The target was the cell division protein FtsJ from Paenibacillaceae, or possibly a single domain of it, and the binder was a nanobody of 122 residues.

Target sequence: MTNTENKPKIHLYMDDWRPCPEGFALARTGEECLTLLRDCEVGILSLDHEMGPDEPSGSEVAARIVANGTFPKEIYLHTSSEYGRRSMYEILYAGKPEHVILHRDSMPEDVRRRAAAEQSQS

Starting nanobody sequence: EVQLQASGGGLVQAGGSLRLSCAASGSVSDIFLMAWYRQSPGKERELVAKSAENSKFYADSVKGRFTISNDAAKNTVDLQMNSLKPEDTAVYYCNAARLWNFGGDVGIEEVWGQGTQVTVSS

The two are predicted to dock like this:
Amino acid sequence: MTNTENKPKIHLYMDDWRPCPEGFALARTGEECLTLLRDCEVGILSLDHEMGPDEPSGSEVAARIVANGTFPKEIYLHTSSEYGRRSMYEILYAGKPEHVILHRDSMPEDVRRRAAAEQSQS
Amino acid sequence: EVQLQASGGGLVQAGGSLRLSCAASGSVSDIFLMAWYRQSPGKERELVAKSAENSKFYADSVKGRFTISNDAAKNTVDLQMNSLKPEDTAVYYCNAARLWNFGGDVGIEEVWGQGTQVTVSS
């Protein structure tokens, strides 16, 4: 499909240490994630909670997404932290518009593969 | 703690207008999201509108007719309801969401105001 206008269309993965899945842009910090959400059209966002020392957590990023209204179309949470998962989910659920799809879990393999295939096509 | 006081409900003819107001008092500095919900008899409570620092969201059923606005200096959120329909008849509830940090966990707490009845006659 040829676009005549619009921000770059991406899928976004926020994580401070894990390898980025194929087809995703990587944010190693909350600020990078928020910048890309502002400046790009984001389809899928996958958030981690633990972002390393002295960095805003995924919950703080979630609160900023709500405050700024910079939602992607669809959100997955790939944290191993039960508290972080619940925290991010509750914040995003409270603040999201009706059309934004919010998942409690990480991306299933089929979703990850489809995202990779989408970004490899033009 | 946060306390919410909703006001402005009443009886109005179809096509008319009402303005609801919700004032927050107490420990209001941690509030990051305020919202209006409504509940008709026999139905689930549903979102009407949300207001965050830099964003506002509306349910599709009220978009274009209702306007949410906030005054951070007064810690109030108002709902201007125009072109009212009998379907808008409901108890309207003000809601605020605040962030908390306890024991290393970051979470959200919602606080609800008393409902205010809006009745739209045909």
């Amino acid at each position: 499909m040829t676009n005549t206008e619009n921000k770059p269309k991406i899928h976004l993965y926020m994580d401070d240490w894990r390898p980025c899945p194929e087809g995703f842009a990587l944010a190693r910090t909350g600020e990078e994630c928020l910048t890309l959400l502002r400046d790009c059209e984001v389809g899928i966002l996958s958030l981690d909670h633990e972002m390393g020392p002295d960095e805003p957590s995924g919950s703080e990023v979630a609160a900023r997404i709500v405050a700024n209204g910079t939602f992607p179309k669809e959100i997955y949470l790939h944290t191993s932290s039960e508290y972080g998962r619940r925290s991010m989910y509750e914040i995003l659920y409270a603040g999201k518009p009706e059309h934004v799809i919010l998942h409690r879990d990480s991306m299933p393999e089929d979703v990850r593969r489809r995202a990779a295939a989408e970004q490899s096509q033009s | 703690e946060v306390q919410l006081q909703a006001s402005g409900g009443g009886l109005v003819q179809a096509g008319g207008s009402l303005r609801l107001s919700c004032a927050a008092s107490g420990s209001v500095s941690d509030i990051f999201l305020m919202a209006w919900y409504r509940q008709s008899p026999g139905k689930e409570r549903e979102l009407v509108a949300k207001s965050a620092e830099n964003s506002k969201f509306y349910a599709d059923s009220v978009k274009g007719r209702f306007t949410i606005s906030n005054d951070a200096a007064k810690n109030t959120v108002d709902l201007q309801m125009n072109s009212l329909k009998p379907e808008d008849t409901a108890v309207y509830y003000c809601n605020a969401a605040r962030l908390w940090n306890f024991g290393g966990d970051v979470g959200i707490e919602e606080v609800w105001g008393q409902g205010t009845q809006v009745t739209v006659s045909s």

Residues are numbered sequentially along each chain, without an antibody numbering scheme. The site on the target comprised two helical stretches, Ser59 to Asn68 and Tyr83 to Gly95, and the loop residues following each. All structures and binding effects described here were computed and would need to be confirmed by experiment.

The starting nanobody used all three complementarity-determining regions (CDRs). In CDR1, Phe32 lay against target Ala63, Val66 and Ile91. CDR2 met the ends of the helices and the adjoining loops, while CDR3 reached target Ser59, Ala63, Tyr83, Ser87, Glu90 and Ile91. Each nanobody mutant was made from the best design so far and compared with it.

The mutation p.Asp105Ser was predicted to be deleterious. In CDR3, Asp105 had rested against target Tyr83, and serine kept that contact, but binder Ile108 lost its packing against target Ile91. The shorter, uncharged side chain may have altered how the rest of the loop sat on the helix.

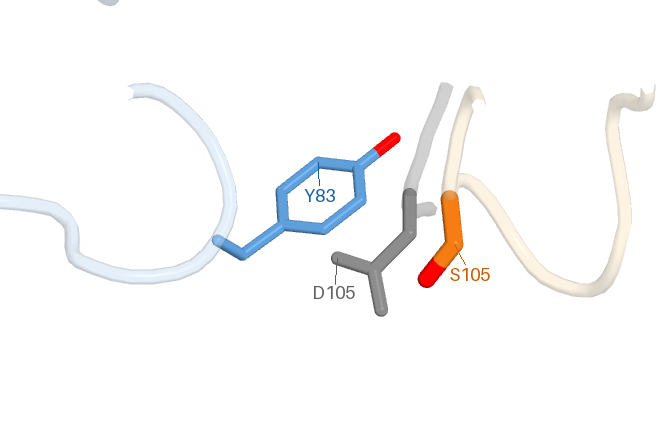
The p.Asp105Ser mutation beside target Tyr83, with the old side chain in gray, the new one in orange and the target in blue. Only one of the repeated predictions is pictured each time, with dashes for its possible hydrogen bonds; a bond that most other predictions lack is treated as absent in the text.

With p.Asn54Ile, predicted affinity decreased sharply. Asn54 in CDR2 had made a backbone-to-backbone hydrogen bond with target Ala67 and had also hydrogen-bonded to target Asn68. The mutant could not be placed reliably on the target, so its contacts were unknown. Isoleucine branches at the β-carbon, next to the main chain, and may have disfavored the loop shape needed for backbone pairing.

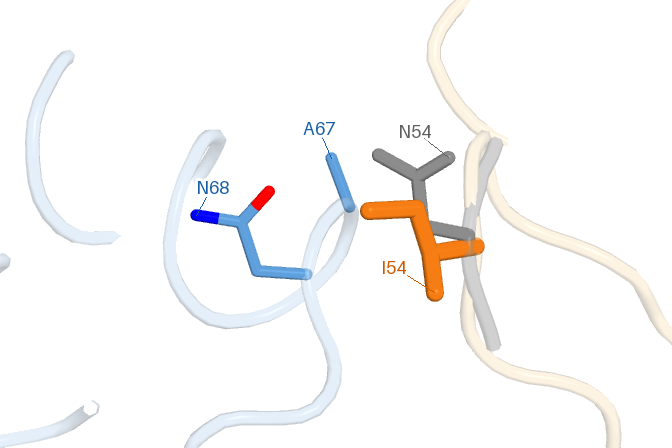
The p.Asn54Ile mutation with target Ala67 and Asn68.

The double mutant p.Ala52Val and p.Val106Glu was predicted to be strongly deleterious. Ala52 in CDR2 had fitted against target Val66 and Ala67, while Val106 in CDR3 had touched target Ser59 and hydrogen-bonded through its backbone to target Ser87. No dependable model of the new complex emerged. Valine may have crowded CDR2, or glutamate may have been repelled by nearby target Glu60, but their effects could not be separated.

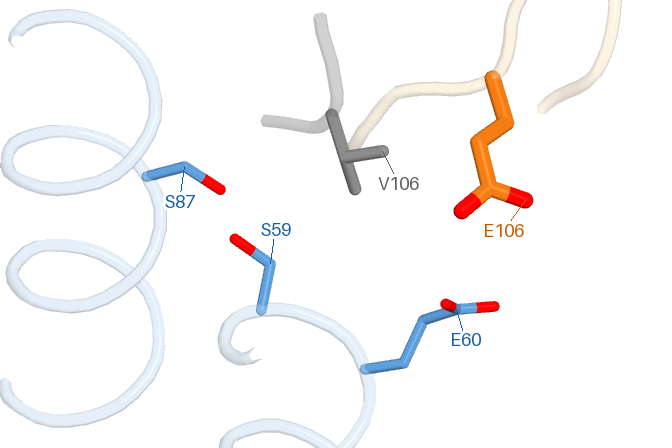
The p.Val106Glu mutation, superimposed on the earlier design's pose, with target Ser59, Glu60 and Ser87.

A large decrease in predicted affinity followed p.Leu33Trp. Leu33 in CDR1 had lain against target Ala94, near the end of a helix, whereas the mutant had no well-defined binding mode. The rigid indole ring was plausibly too large for the space that leucine had occupied.

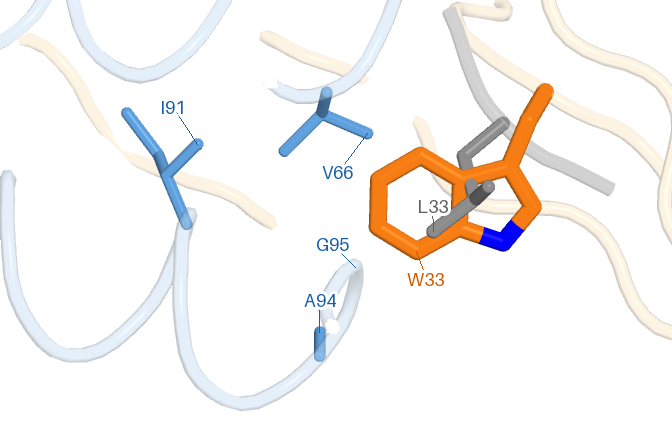
The p.Leu33Trp mutation with target Val66, Ile91, Ala94 and Gly95.

At the neighboring position, p.Phe32Leu increased predicted affinity. Leucine kept the contacts with target Ala63 and Val66 and exchanged Ile91 for Ala67, so that its partners all lay on one helix. Elsewhere, binder Lys50 stopped packing against target Gly95. A compact aliphatic side chain probably matched this patch of small hydrophobic residues better than a flat ring did. The mutant became the best design so far.

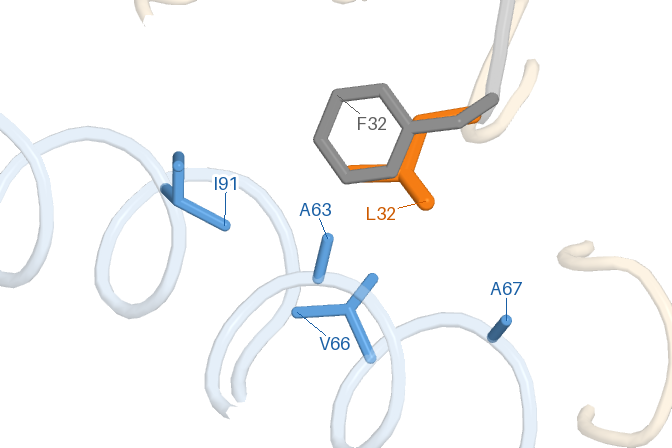
The p.Phe32Leu mutation with target Ala63, Val66, Ala67 and Ile91.

On this new background, p.Ala52Ile was predicted to be highly deleterious. The methyl group of binder Ala52 had contacted target Ala67, and with isoleucine the position of the nanobody became uncertain. Together with the earlier mutant containing Val52, this suggested that CDR2 approached the helix too closely to admit a larger, branched residue.

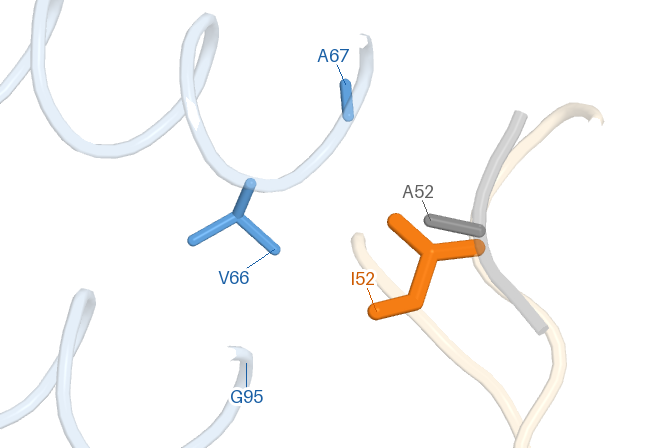
The p.Ala52Ile mutation with target Val66, Ala67 and Gly95.

The mutation p.Lys50Tyr greatly decreased predicted affinity. Lys50 in CDR2 had donated hydrogen bonds to the backbone of target Ala94 and Lys96, and the mutant gave no trustworthy arrangement to compare. Carbonyl oxygens left exposed at the C-terminal end of a helix suit a flexible, positively charged donor, a role that the stiff, neutral tyrosine presumably could not fill.

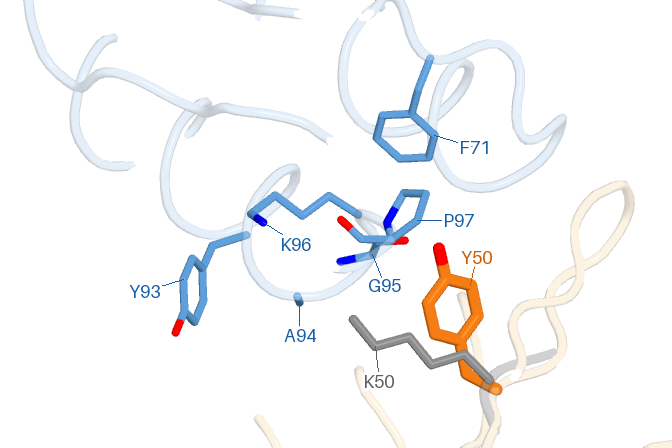
The p.Lys50Tyr mutation, superimposed on the earlier design's pose, with target Phe71 and Tyr93 to Pro97.

In CDR3, p.Val106Asn was predicted to be deleterious. In the best design so far, Val106 touched target Ser59, and its backbone hydrogen-bonded to target Tyr83 and Ser87. Asparagine retained the Ser59 and Ser87 interactions but lost the bond to Tyr83. A polar amide seemed less able than a hydrophobic group to seat the loop here.

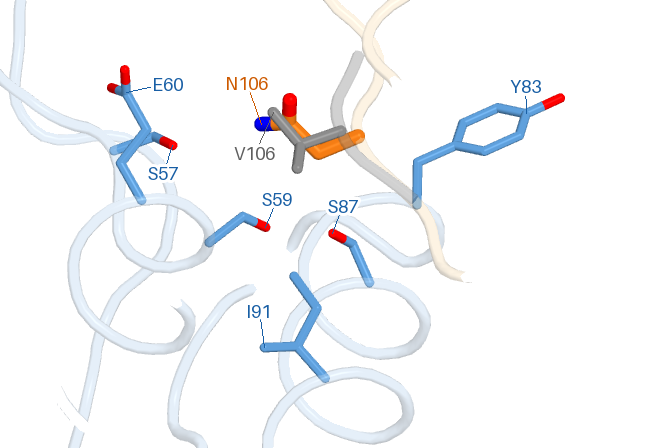
The p.Val106Asn mutation with target Ser57, Ser59, Glu60, Tyr83, Ser87 and Ile91.

Combining p.Leu32Phe with p.Asp105Glu decreased predicted affinity. The restored Phe32 contacted target Val66 and Ile91 but gave up Ala63 and Ala67, while Glu105 stayed against target Tyr83. Binder Leu33 gained packing against target Ala94, and binder Ser55 gained hydrogen bonds to the backbone of target Ala67 and Gly69, yet these did not compensate. The result agreed with the earlier preference for Leu32, although a contribution from Glu105 could not be excluded.

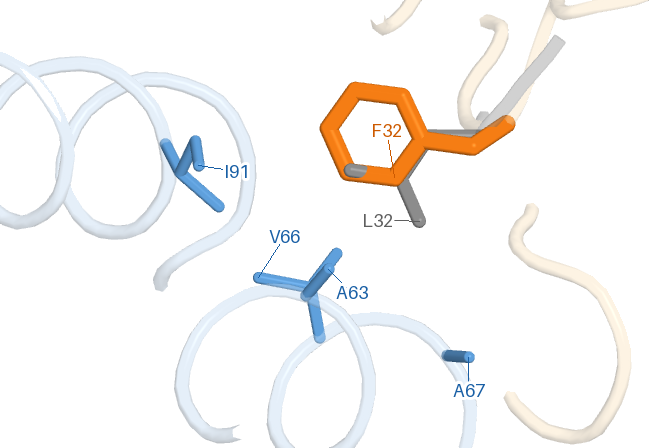
The p.Leu32Phe mutation with target Ala63, Val66, Ala67 and Ile91.

The mutation p.Lys50Arg was predicted to be neutral. Arginine preserved the hydrogen bonds to the backbone of target Ala94 and Lys96, and it both bonded to and packed against target Gly95. Meanwhile, binder Phe57 lost contact with target Phe71. Either long, cationic donor apparently served at this helix end, and Lys50 was retained.

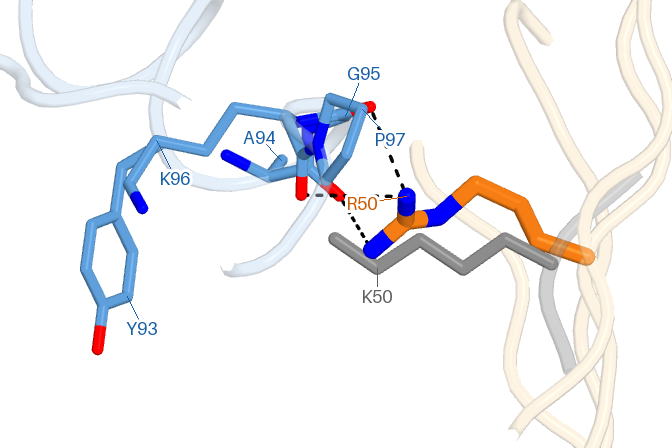
The p.Lys50Arg mutation with target Tyr93 to Pro97.

With p.Val106Leu, predicted affinity increased. Leucine kept the contact with target Ser59 and the backbone hydrogen bonds to target Tyr83 and Ser87, and it also reached target Glu60 and Ile91. Its extra carbon probably let it fill more of the space between the two helices, offering a nonpolar surface that the similarly shaped asparagine had lacked. This mutant, carrying Leu32 and Leu106, became the best design so far.

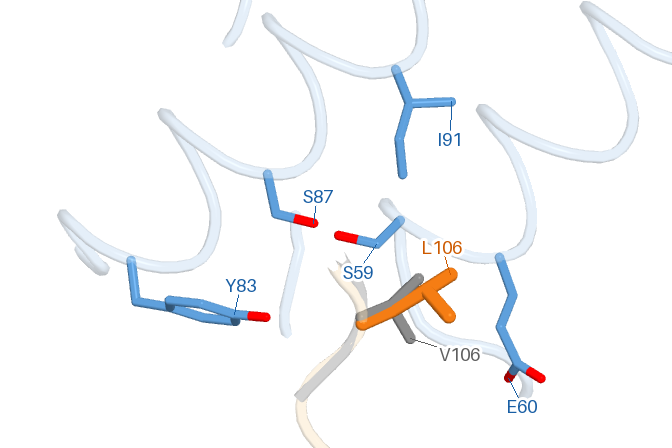
The p.Val106Leu mutation with target Ser59, Glu60, Tyr83, Ser87 and Ile91.

The pair p.Leu33Val and p.Phe57Asp was predicted to be beneficial. Binder residue 33 only grazed target Val66, Ala94 and Gly95, both before and after. In CDR2, Asp57 kept phenylalanine's contact with target Pro97, lost that with Phe71 and formed a hydrogen bond to the backbone of Glu98. A carboxylate can accept such a bond from an exposed loop amide, which a phenyl ring is poorly equipped to do.

Other CDR2 contacts shifted too. Binder Glu53 replaced Ala52 against target Ala67, binder Asn54 lost its hydrogen bond to target Asn68, and binder Ser55 lost its bond to the backbone of target Val66. Neither mutation was tested alone, so the gain belonged to the pair, and both were carried forward.

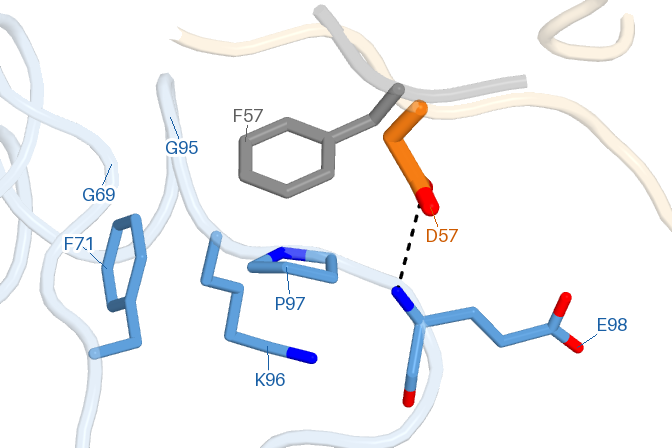
The p.Phe57Asp mutation with target Gly69, Phe71 and Gly95 to Glu98.

The mutation p.Gly107Ser left predicted affinity about the same. Gly107 in CDR3 had made only glancing contact with target Glu90, and serine merely brushed Glu90 and Tyr83. There appeared to be room for a small side chain but little for it to engage, and glycine was kept.

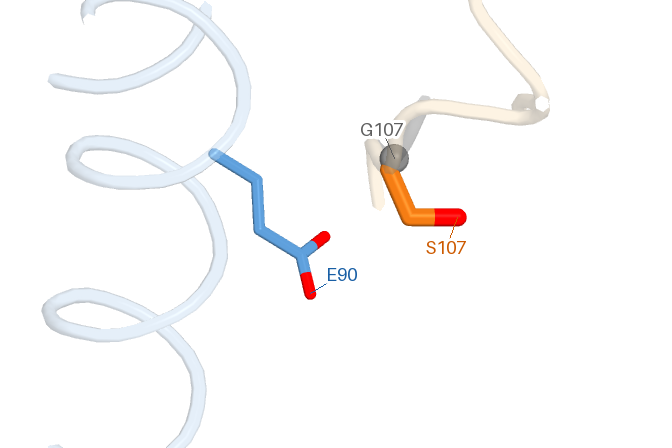
The p.Gly107Ser mutation with target Glu90.

In CDR2, p.Ser55Asn was predicted to be neutral. Ser55 had been in marginal contact with target Val66, Ala67 and Gly69. The longer asparagine hydrogen-bonded to the backbone of target Val66 and Gly95 and lay against Gly69. The cost of stripping water from the amide and fixing it in place may have offset these interactions, and the mutation was not adopted.

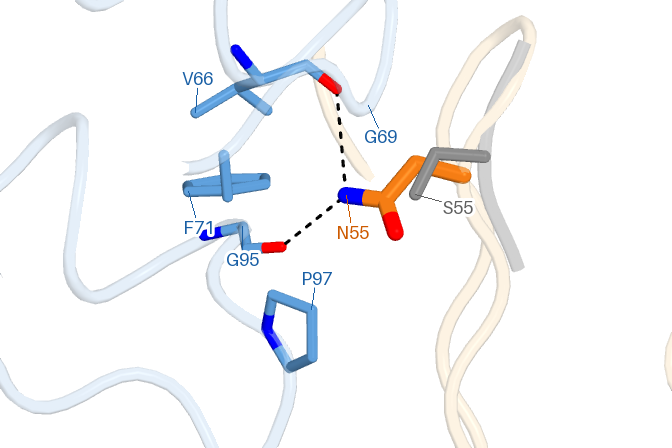
The p.Ser55Asn mutation with target Val66, Gly69, Phe71, Gly95 and Pro97.

After p.Val28Thr, predicted affinity was essentially unchanged. Neither residue at this CDR1 position made a persistent contact with the target, which probably explained why exchanging a methyl for a hydroxyl mattered little. Val28 remained.

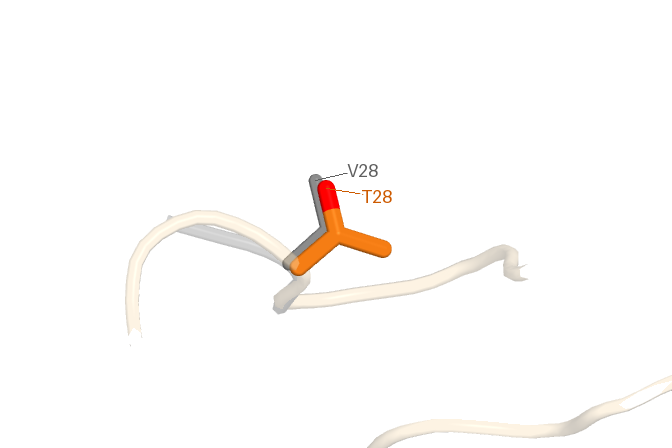
The p.Val28Thr mutation, with no target residue near enough to be drawn.

The CDR3 mutation p.Glu109Ser was predicted to be neutral. Neither glutamate nor serine engaged the target consistently, although binder Ile108 gained a contact with target Ala94. The charge at this position thus seemed unimportant to the interface, and the best design so far kept Glu109.

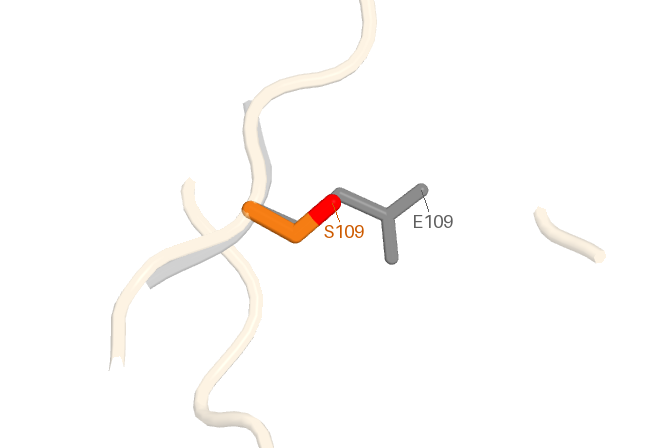
The p.Glu109Ser mutation, with no target residue close enough to show.

The mutation p.Asn54Leu made no appreciable difference to predicted affinity. Like asparagine in this background, leucine paired its backbone with target Ala67 and rested against target Asn68. Binder Ala52 regained contact with target Ala67, while binder Asp57 lost its hydrogen bond to target Glu98. Asn54 was retained, though its amide appeared dispensable here. Leucine branches farther from the backbone than isoleucine, which might explain their different outcomes, but the two were tested in different backgrounds.

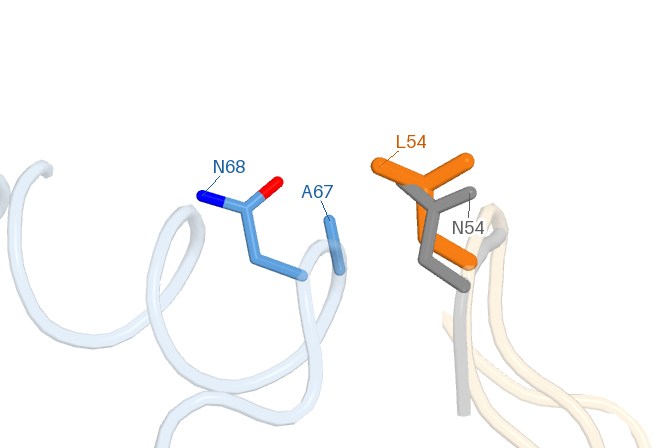
The p.Asn54Leu mutation with target Ala67 and Asn68.

The best design overall carried p.Phe32Leu, p.Leu33Val, p.Phe57Asp and p.Val106Leu. Its predicted affinity was far higher than that of the starting nanobody, and its interface was modelled with confidence.

Final nanobody sequence: EVQLQASGGGLVQAGGSLRLSCAASGSVSDILVMAWYRQSPGKERELVAKSAENSKDYADSVKGRFTISNDAAKNTVDLQMNSLKPEDTAVYYCNAARLWNFGGDLGIEEVWGQGTQVTVSS

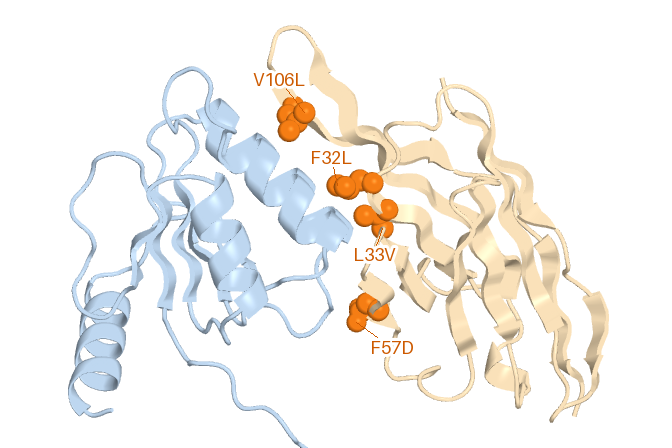
The whole final complex, with the target in pale blue, the binder in pale orange and the side chains that differ from the start as orange spheres.

Against the helices of this target, the predictions favored medium-sized aliphatic side chains: leucine at binder position 32, beside target Val66, and leucine at 106, spanning target Ser59, Glu60 and Ile91 while its backbone bonded to Tyr83 and Ser87. Binder Leu99 and Ile108, which were never varied, completed the packing around target Ile91, and aspartate was preferred to serine at binder position 105, beside target Tyr83.

At the helix ends and loops, the predictions favored partners for the target's backbone. These were lysine or arginine at binder position 50 for target Ala94 and Lys96, and a residue at 54, such as asparagine or leucine, that preserved main-chain pairing with target Ala67. Binder Asp57, near target Pro97 and Glu98, was favored in combination with Val33. The binder substitutions to avoid, according to the predictions, were tryptophan at 33, tyrosine at 50, larger branched residues in place of Ala52, isoleucine at 54 and polar residues at 106. The changes tried at binder positions 28, 55, 107 and 109 were tolerated but brought no predicted gain, even where they added contacts.